User: What surface does this nanobody cover on its target, the Activator of Hsp90 ATPase homologue 1/2-like C-terminal domain-containing protein from Actinomycetes?

Target: MNAAPNTTPDNTGSKKDAGWEVGVRETVDVPLPVVWQYLVSAGVPVWLGKGELRGVKGFTYSMADGVRGEVLAYTEGSKIRLSWRPDDWPHDTVLVISVKEVEAGTTIAIHHQELADRDERRMMLGHWKNVVGDLAKALS

Starting nanobody: QLQLVESGGGLVQAGGSMRLSCAASGTLTAVSMGWHRQAPGKQRELVAKIILDYKRYDDSVKGRFTISRDNTKNTVYLQMNSLKVEDTAVYYCAAWVYDGGWREYWGQGTQVTVSS

Structure prediction before any mutation:
Amino acid sequence: MNAAPNTTPDNTGSKKDAGWEVGVRETVDVPLPVVWQYLVSAGVPVWLGKGELRGVKGFTYSMADGVRGEVLAYTEGSKIRLSWRPDDWPHDTVLVISVKEVEAGTTIAIHHQELADRDERRMMLGHWKNVVGDLAKALS
Amino acid sequence: QLQLVESGGGLVQAGGSMRLSCAASGTLTAVSMGWHRQAPGKQRELVAKIILDYKRYDDSVKGRFTISRDNTKNTVYLQMNSLKVEDTAVYYCAAWVYDGGWREYWGQGTQVTVSS
Repeated sequence: MNAAPNTTPDNTGSKKDAGWEVGVRETVDVPLPVVWQYLVSAGVPVWLGKGELRGVKGFTYSMADGVRGEVLAYTEGSKIRLSWRPDDWPHDTVLVISVKEVEAGTTIAIHHQELADRDERRMMLGHWKNVVGDLAKALS
Repeated sequence: QLQLVESGGGLVQAGGSMRLSCAASGTLTAVSMGWHRQAPGKQRELVAKIILDYKRYDDSVKGRFTISRDNTKNTVYLQMNSLKVEDTAVYYCAAWVYDGGWREYWGQGTQVTVSS
């Protein structure tokens, strides 16, 4: 999965029974430990919102903009899987933010799953493209 | 908002040392801070940057310059040793802040002149 997130089979808008999803990614020339420290600290307002997020399974979060959920899995230096729901949505989704060491530095990936339909997918694709771009810009 | 004030520039002989300071004041806290420089007739270029505790340097200054930050004073420093004539430039402090969007703040610059 790359910066062109809608080209993989598991991200297509054609599967009605499998739930909709998007993925975006950016690579930065910064060591993974630094990128991870940023994502779980000063970066939280960029990708999740203003509020407290603790890296522990079961932590419930509630952001100032009304997004809320729970940390479903946490792997230090690797990824955070959480439920994600804006207060005006009738359903939960699953959000995964992760990092991976690559030859050119560190890749930040965001994968958003359990979207309701093509319109939600389109809106969230645009949102996450902007978010991952902002994260990369902060680390350049 | 954030205001950046550089100090410490001036005239120095080649081989000498100089320390630049950049004090940030205001209600925002920068995610990263750094130094850029612009020599006469050249493009502005990154000299050194500090992101949290991670320090990054341009190859031309590596081993000679050291960036550091005093978080209690919201101040960043550039220690410049073994100065060369080609280090002559206006040095700018820059800070990058996220507050609902990406914002970039620059100081007014301080002249560093290295004489042979």

Expert: It covers a largely hydrophobic patch of helices and loops, including target Val30, Val34, Tyr38, Pro45 and Val46, along with the chain's end from Asp134 to Ser140. Numbering runs sequentially along each chain, without an antibody scheme. Every structure and outcome here is a computed prediction, not a measurement. Each variant is compared with its parent, the best design so far.

User: What happens with arginine 56 to tyrosine and tryptophan 102 to leucine in the binder?

Expert: Arg56, in CDR2, hydrogen-bonds to the backbone of target Asp29, while Trp102, in CDR3, lies against target Lys137 and Ala138. The variant is a predicted loss. It has no reliable placement, and either the missing arginine or the missing ring could be responsible.

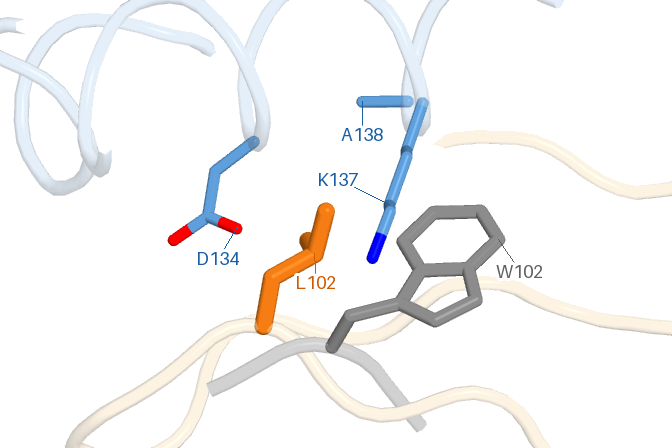
Tryptophan 102 to leucine, with the old side chain gray, the new one orange, and target Asp134, Lys137 and Ala138 blue. These views use one predicted model apiece and draw its polar contacts as dashes; some don't hold up in repeat predictions, and the text doesn't count them.

User: And serine 32 to valine with tyrosine 98 to tryptophan?

Expert: Ser32, in CDR1, grazes target Ala138, and Tyr98, in CDR3, rests on target Pro45, Val46 and Asp134. The modelled interface improves greatly, making this the parent.

Val32 sits against target Ala138, and Trp98 keeps the tyrosine's partners while adding a hydrogen bond to the Pro45 backbone. Binder Trp102 also reaches target Val46, though some contacts go, including binder Asp99's salt bridge to target Lys50. Better nonpolar packing and the new bond plausibly outweigh that, but neither replacement can be credited alone.

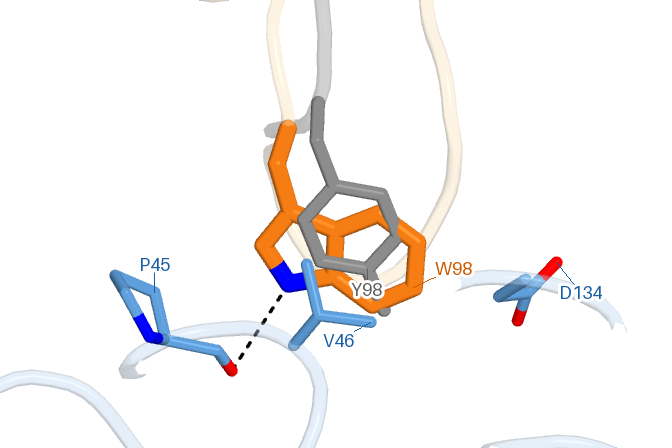
Tyrosine 98 to tryptophan beside target Pro45, Val46 and Asp134.

User: What about lysine 49 to histidine and tyrosine 54 to leucine?

Expert: Both lie in CDR2, where Lys49 hydrogen-bonds to the backbone of target Ser140 and Tyr54 covers target Val30, Pro31 and Val34. By the model, this variant is far less likely to bind. The nanobody sits differently: His49 meets target Tyr38 and Ala138, bonding to the latter's backbone, and Leu54 misses target Pro31. The original pair may help set the binder's orientation.

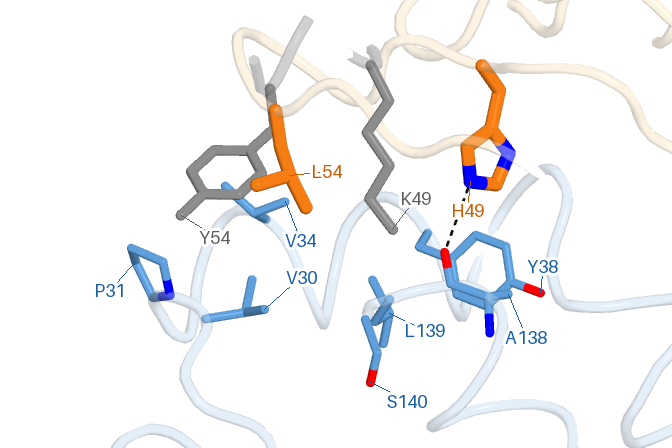
Tyrosine 54 to leucine and lysine 49 to histidine, with target Val30, Pro31, Val34, Tyr38, Ala138 and Ser140.

User: How do valine 32 to isoleucine and tyrosine 54 to isoleucine fare?

Expert: Val32 touches target Ala138, and Tyr54 spans the patch around target Pro31. The predicted loss is large, with no dependable pose to inspect. Isoleucine might crowd position 32 or substitute poorly for the flat ring at 54.

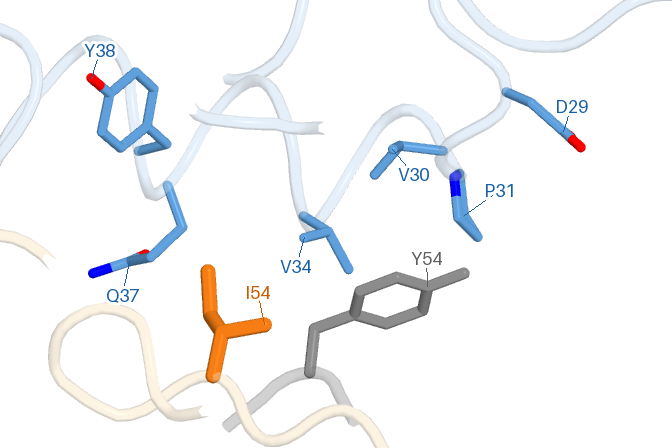
Tyrosine 54 to isoleucine near target Val30, Pro31 and Val34.

User: What does lysine 49 to threonine do alone?

Expert: Lys49 donates a hydrogen bond to the backbone of target Ser140. The modelled interface deteriorates sharply, and the binder's position becomes uncertain. Ser140 ends the target chain, so a long, positive side chain probably suits the oxygens there, which short, neutral threonine would struggle to reach.

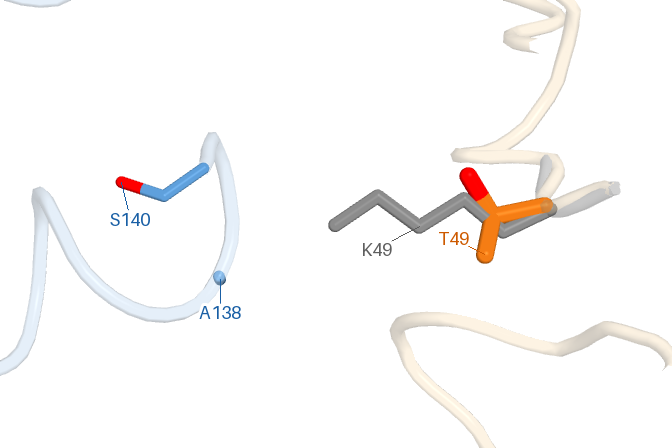
Lysine 49 to threonine, overlaid on the parent's pose, with target Ala138 and Ser140.

User: And valine 32 to leucine?

Expert: Val32 rests against target Ala138. This replacement brings a large predicted loss. Leu32 still meets that alanine, but binder Trp102 loses its contact with target Lys137. The extra bulk may disturb neighbouring packing, even though the side chain remains hydrophobic.

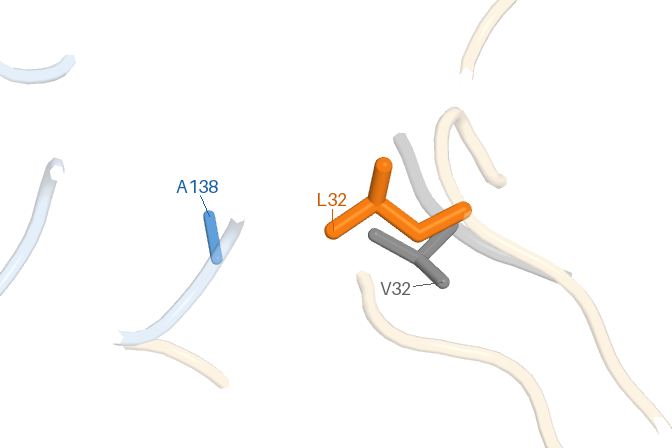
Valine 32 to leucine next to target Ala138.

User: What follows from tyrosine 54 to isoleucine with tryptophan 98 to tyrosine?

Expert: Tyr54 covers target Val30, Pro31 and Val34, while Trp98 covers target Pro45, Val46 and Asp134. Binding becomes much less likely, by the model, and no trustworthy pose emerges. The starting design has a defined pose with Tyr98, which casts suspicion on Ile54, although that replacement is not isolated.

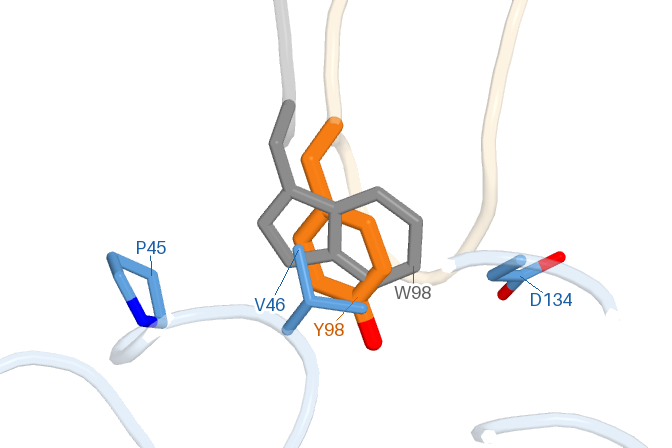
Tryptophan 98 to tyrosine with target Pro45, Val46 and Asp134.

User: What about tryptophan 98 to alanine?

Expert: Trp98 lies across target Pro45, Val46 and Asp134 and hydrogen-bonds to the Pro45 backbone. The modelled interface deteriorates badly. Ala98 still touches the proline and valine but loses the bond and the aspartate. Binder Trp102 also gives up target Val46 and its backbone bond to target Asp134. A methyl group seems too small to support this part of the interface.

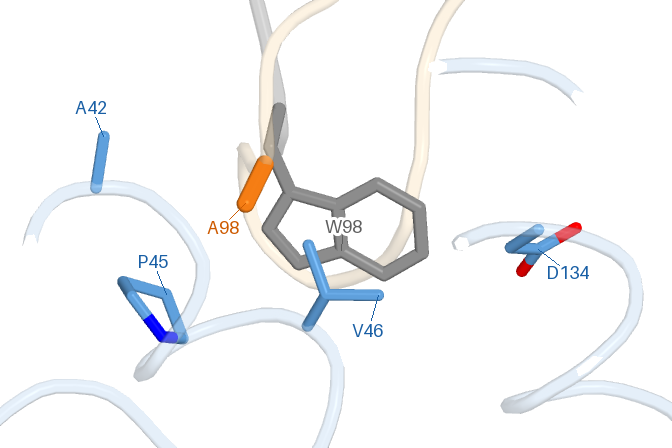
Tryptophan 98 to alanine among target Ala42, Pro45, Val46 and Asp134.

User: And tryptophan 98 to lysine together with tryptophan 102 to lysine?

Expert: Both rings touch target Val46 and Asp134, with Trp98 also on target Pro45 and Trp102 on target Lys137 and Ala138. The prediction is about level, so the parent stays.

Lys98 keeps only target Val46, and Lys102 has no lasting partner. Meanwhile binder Val31 and Val32 meet target Tyr38, and binder Lys49 bonds to the backbone of target Ala138. These additions may compensate, but the contacts do not fully explain why both rings can go.

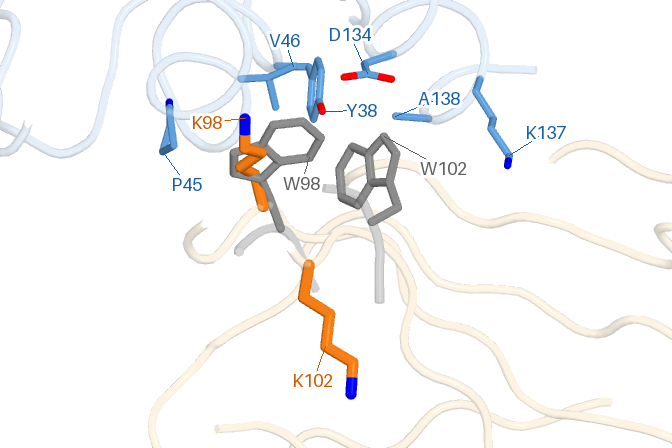
Tryptophan 98 to lysine and tryptophan 102 to lysine, with target Tyr38, Pro45, Val46, Asp134, Lys137 and Ala138.

User: How about isoleucine 51 to threonine and tryptophan 98 to valine?

Expert: Ile51, in CDR2, contacts target Ala138 and Leu139, and Trp98 occupies the patch around target Pro45. The result is a large predicted loss, without a reliable pose. Threonine brings polarity to a nonpolar contact and valine shortens the reach of position 98, so either could contribute.

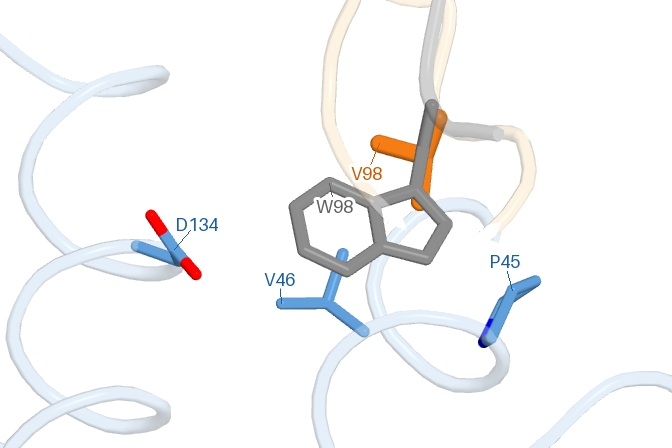
Tryptophan 98 to valine, overlaid on the parent's pose, with target Pro45, Val46 and Asp134.

User: What of lysine 49 to asparagine with tryptophan 102 to leucine?

Expert: Lys49 bonds to the backbone of target Ser140, while Trp102 spans target Val46, Asp134, Lys137 and Ala138. The model makes this variant less likely to bind. Asn49 only brushes the serine, and Leu102 retains just target Lys137 and Ala138. Binder Arg56 picks up a backbone bond to target Ser140, apparently too little to offset the smaller side chains.

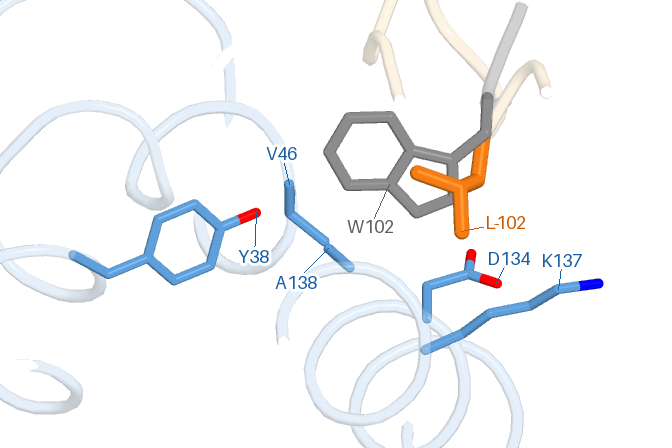
Tryptophan 102 to leucine amid target Tyr38, Val46, Asp134, Lys137 and Ala138.

User: What does tryptophan 96 to leucine do?

Expert: Trp96, in CDR3, leans on target Lys137. The replacement is a predicted gain and is carried forward in the new parent. Leu96 has no persistent target contact here, and binder Ile51 loses target Leu139, so the contacts do not explain the gain. Perhaps a smaller residue lets CDR3 settle more comfortably.

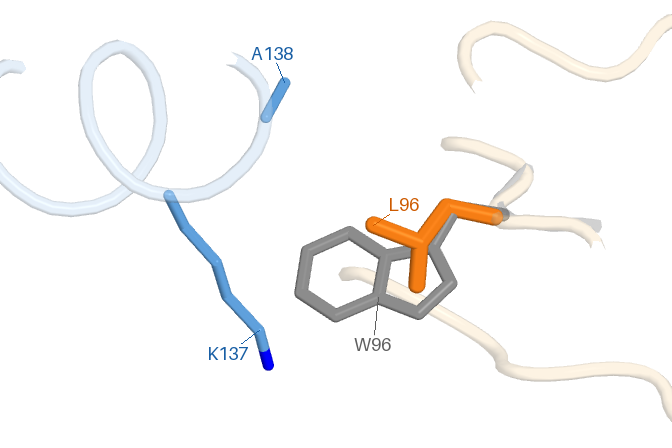
Tryptophan 96 to leucine beside target Lys137 and Ala138.

User: And leucine 52 to phenylalanine with glutamate 104 to threonine?

Expert: Leu52, in CDR2, sits on target Gln37 and Tyr38, while Glu104, in CDR3, has no stable target partner. The prediction is essentially unchanged, and the parent is kept. Phe52 touches the same pair and Thr104 stays unengaged. The site appears to have room for a ring, though opposing effects could be cancelling.

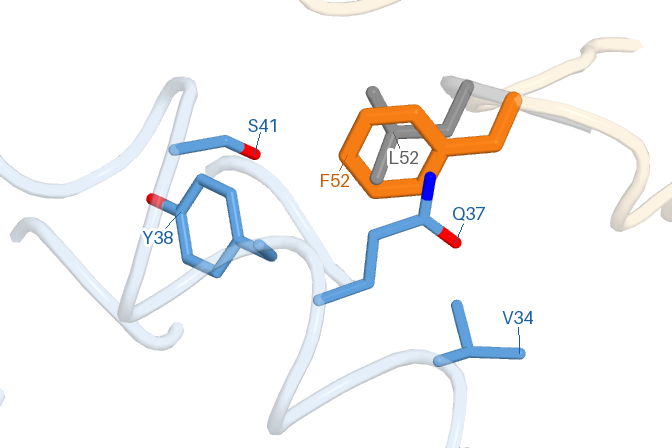
Leucine 52 to phenylalanine with target Val34, Gln37, Tyr38 and Ser41.

User: What happens with tyrosine 54 to methionine and arginine 56 to glutamate?

Expert: Tyr54 lies over the patch around target Pro31. In this parent, Arg56 forms a salt bridge with target Asp29 and bonds to the backbones of target Asp29 and Leu139. The modelled interface deteriorates severely, leaving no credible placement. Glutamate could repel the aspartate, and flexible methionine may cover the patch less well than a ring.

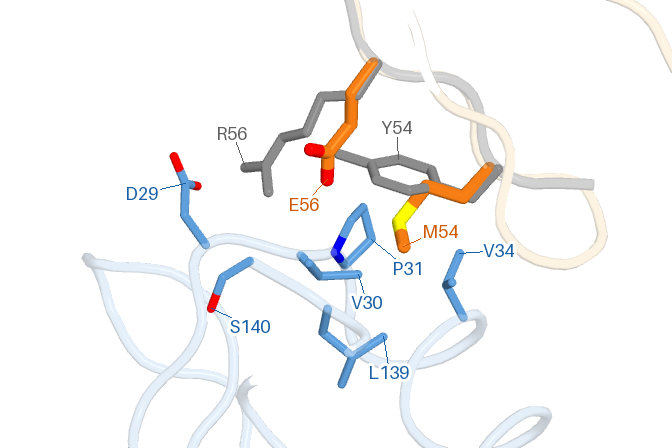
Tyrosine 54 to methionine and arginine 56 to glutamate, overlaid on the parent's pose, with target Asp29, Val30, Pro31, Val34, Leu139 and Ser140.

User: How about leucine 52 to phenylalanine with lysine 55 to glycine?

Expert: Leu52 contacts target Gln37 and Tyr38, whereas Lys55, also in CDR2, makes no consistent target contact. This variant is more likely to bind, by the model, and becomes the parent.

Phe52 keeps the leucine's partners and Gly55 has none, but their neighbours shift. Binder Lys49 adds backbone bonds to target Lys137 and Ala138, binder Ile51 trades target Tyr38 and Ala138 for Val34, and binder Val32 eases off target Ala138. Glycine may allow a more suitable turn in the loop, though it is never tried without Phe52.

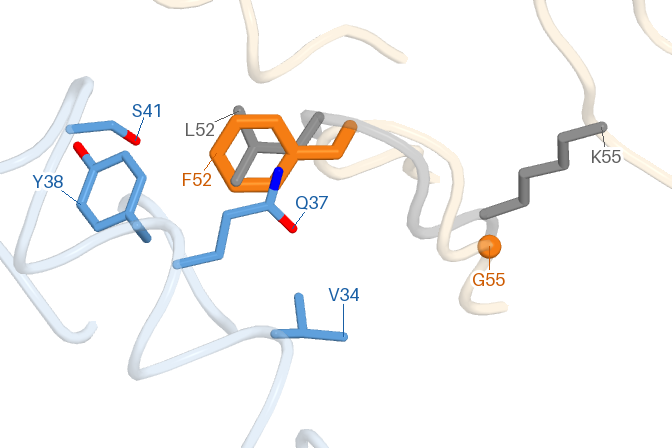
Leucine 52 to phenylalanine and lysine 55 to glycine, with target Val34, Gln37, Tyr38 and Ser41.

User: And valine 32 to tyrosine?

Expert: Val32 now only skims target Tyr38 and Ala138. A large predicted loss follows. Tyr32 hardly reaches the alanine, binder Arg56 stops packing against target Ser140, and binder Trp102 loses a hydrogen bond to target Asp134. As with leucine, added bulk here seems to unsettle other contacts.

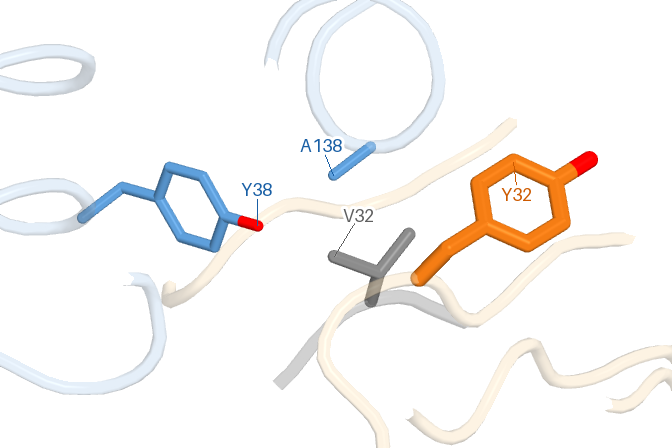
Valine 32 to tyrosine near target Tyr38 and Ala138.

User: What about phenylalanine 52 to leucine with tryptophan 102 to arginine?

Expert: Phe52 rests on target Gln37 and Tyr38. Trp102 covers target Val46, Asp134, Lys137 and Ala138 and hydrogen-bonds to the aspartate. The modelled interface deteriorates. Leu52 keeps only target Gln37, and Arg102 puts positive charge beside target Lys137, which loses its contact with binder Leu96 and its salt bridge with binder Glu104. Repulsion and reduced packing are both plausible causes.

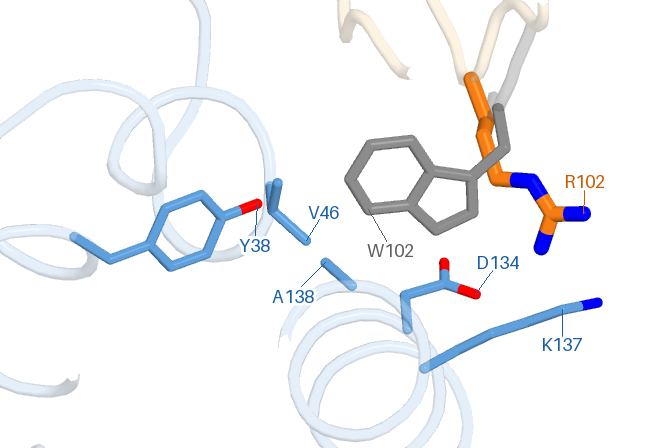
Tryptophan 102 to arginine amid target Tyr38, Val46, Asp134, Lys137 and Ala138.

User: Which design is best overall?

Expert: It combines serine 32 to valine, leucine 52 to phenylalanine, lysine 55 to glycine, tryptophan 96 to leucine and tyrosine 98 to tryptophan. It is a large predicted gain over the start, with a confidently modelled interface.

Final nanobody: QLQLVESGGGLVQAGGSMRLSCAASGTLTAVVMGWHRQAPGKQRELVAKIIFDYGRYDDSVKGRFTISRDNTKNTVYLQMNSLKVEDTAVYYCAALVWDGGWREYWGQGTQVTVSS

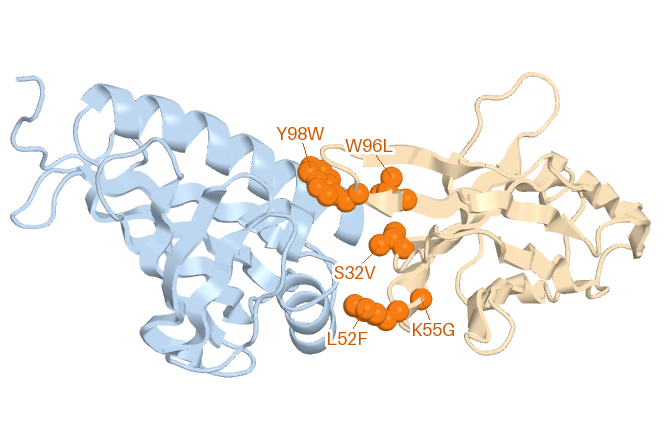
The whole final complex, with the target pale blue, the binder pale orange, and side chains that differ from the start as orange spheres.

User: What does this target want from a binder?

Expert: The predictions favor broad nonpolar packing combined with hydrogen bonds to the target's backbone. In CDR2, that means long, positive side chains: Lys49 reaching the target's chain end, and Arg56 reaching target Asp29 and Ser140. Between them, hydrophobic Ile51 meets target Val34 and Leu139, Phe52 covers target Gln37 and Tyr38, and aromatic Tyr54 spans target Val30, Pro31 and Val34.

In CDR3, they favor Trp98 over target Pro45 and Val46 and Trp102 along the target helix from Asp134 to Ala138, although a pair of lysines does about as well in one parent. Binder Glu104 complements the charge of target Lys137. Modest size suits the supporting binder positions, with valine at 32, leucine at 96 and, alongside Phe52, glycine at 55.

The clearest things to avoid in the binder, by the model, are bulk at 32, a short neutral residue at 49 and a tiny one at 98. Paired replacements also argue, less directly, against losing the ring at 54, making 51 polar, making 56 acidic, or putting leucine or arginine at 102.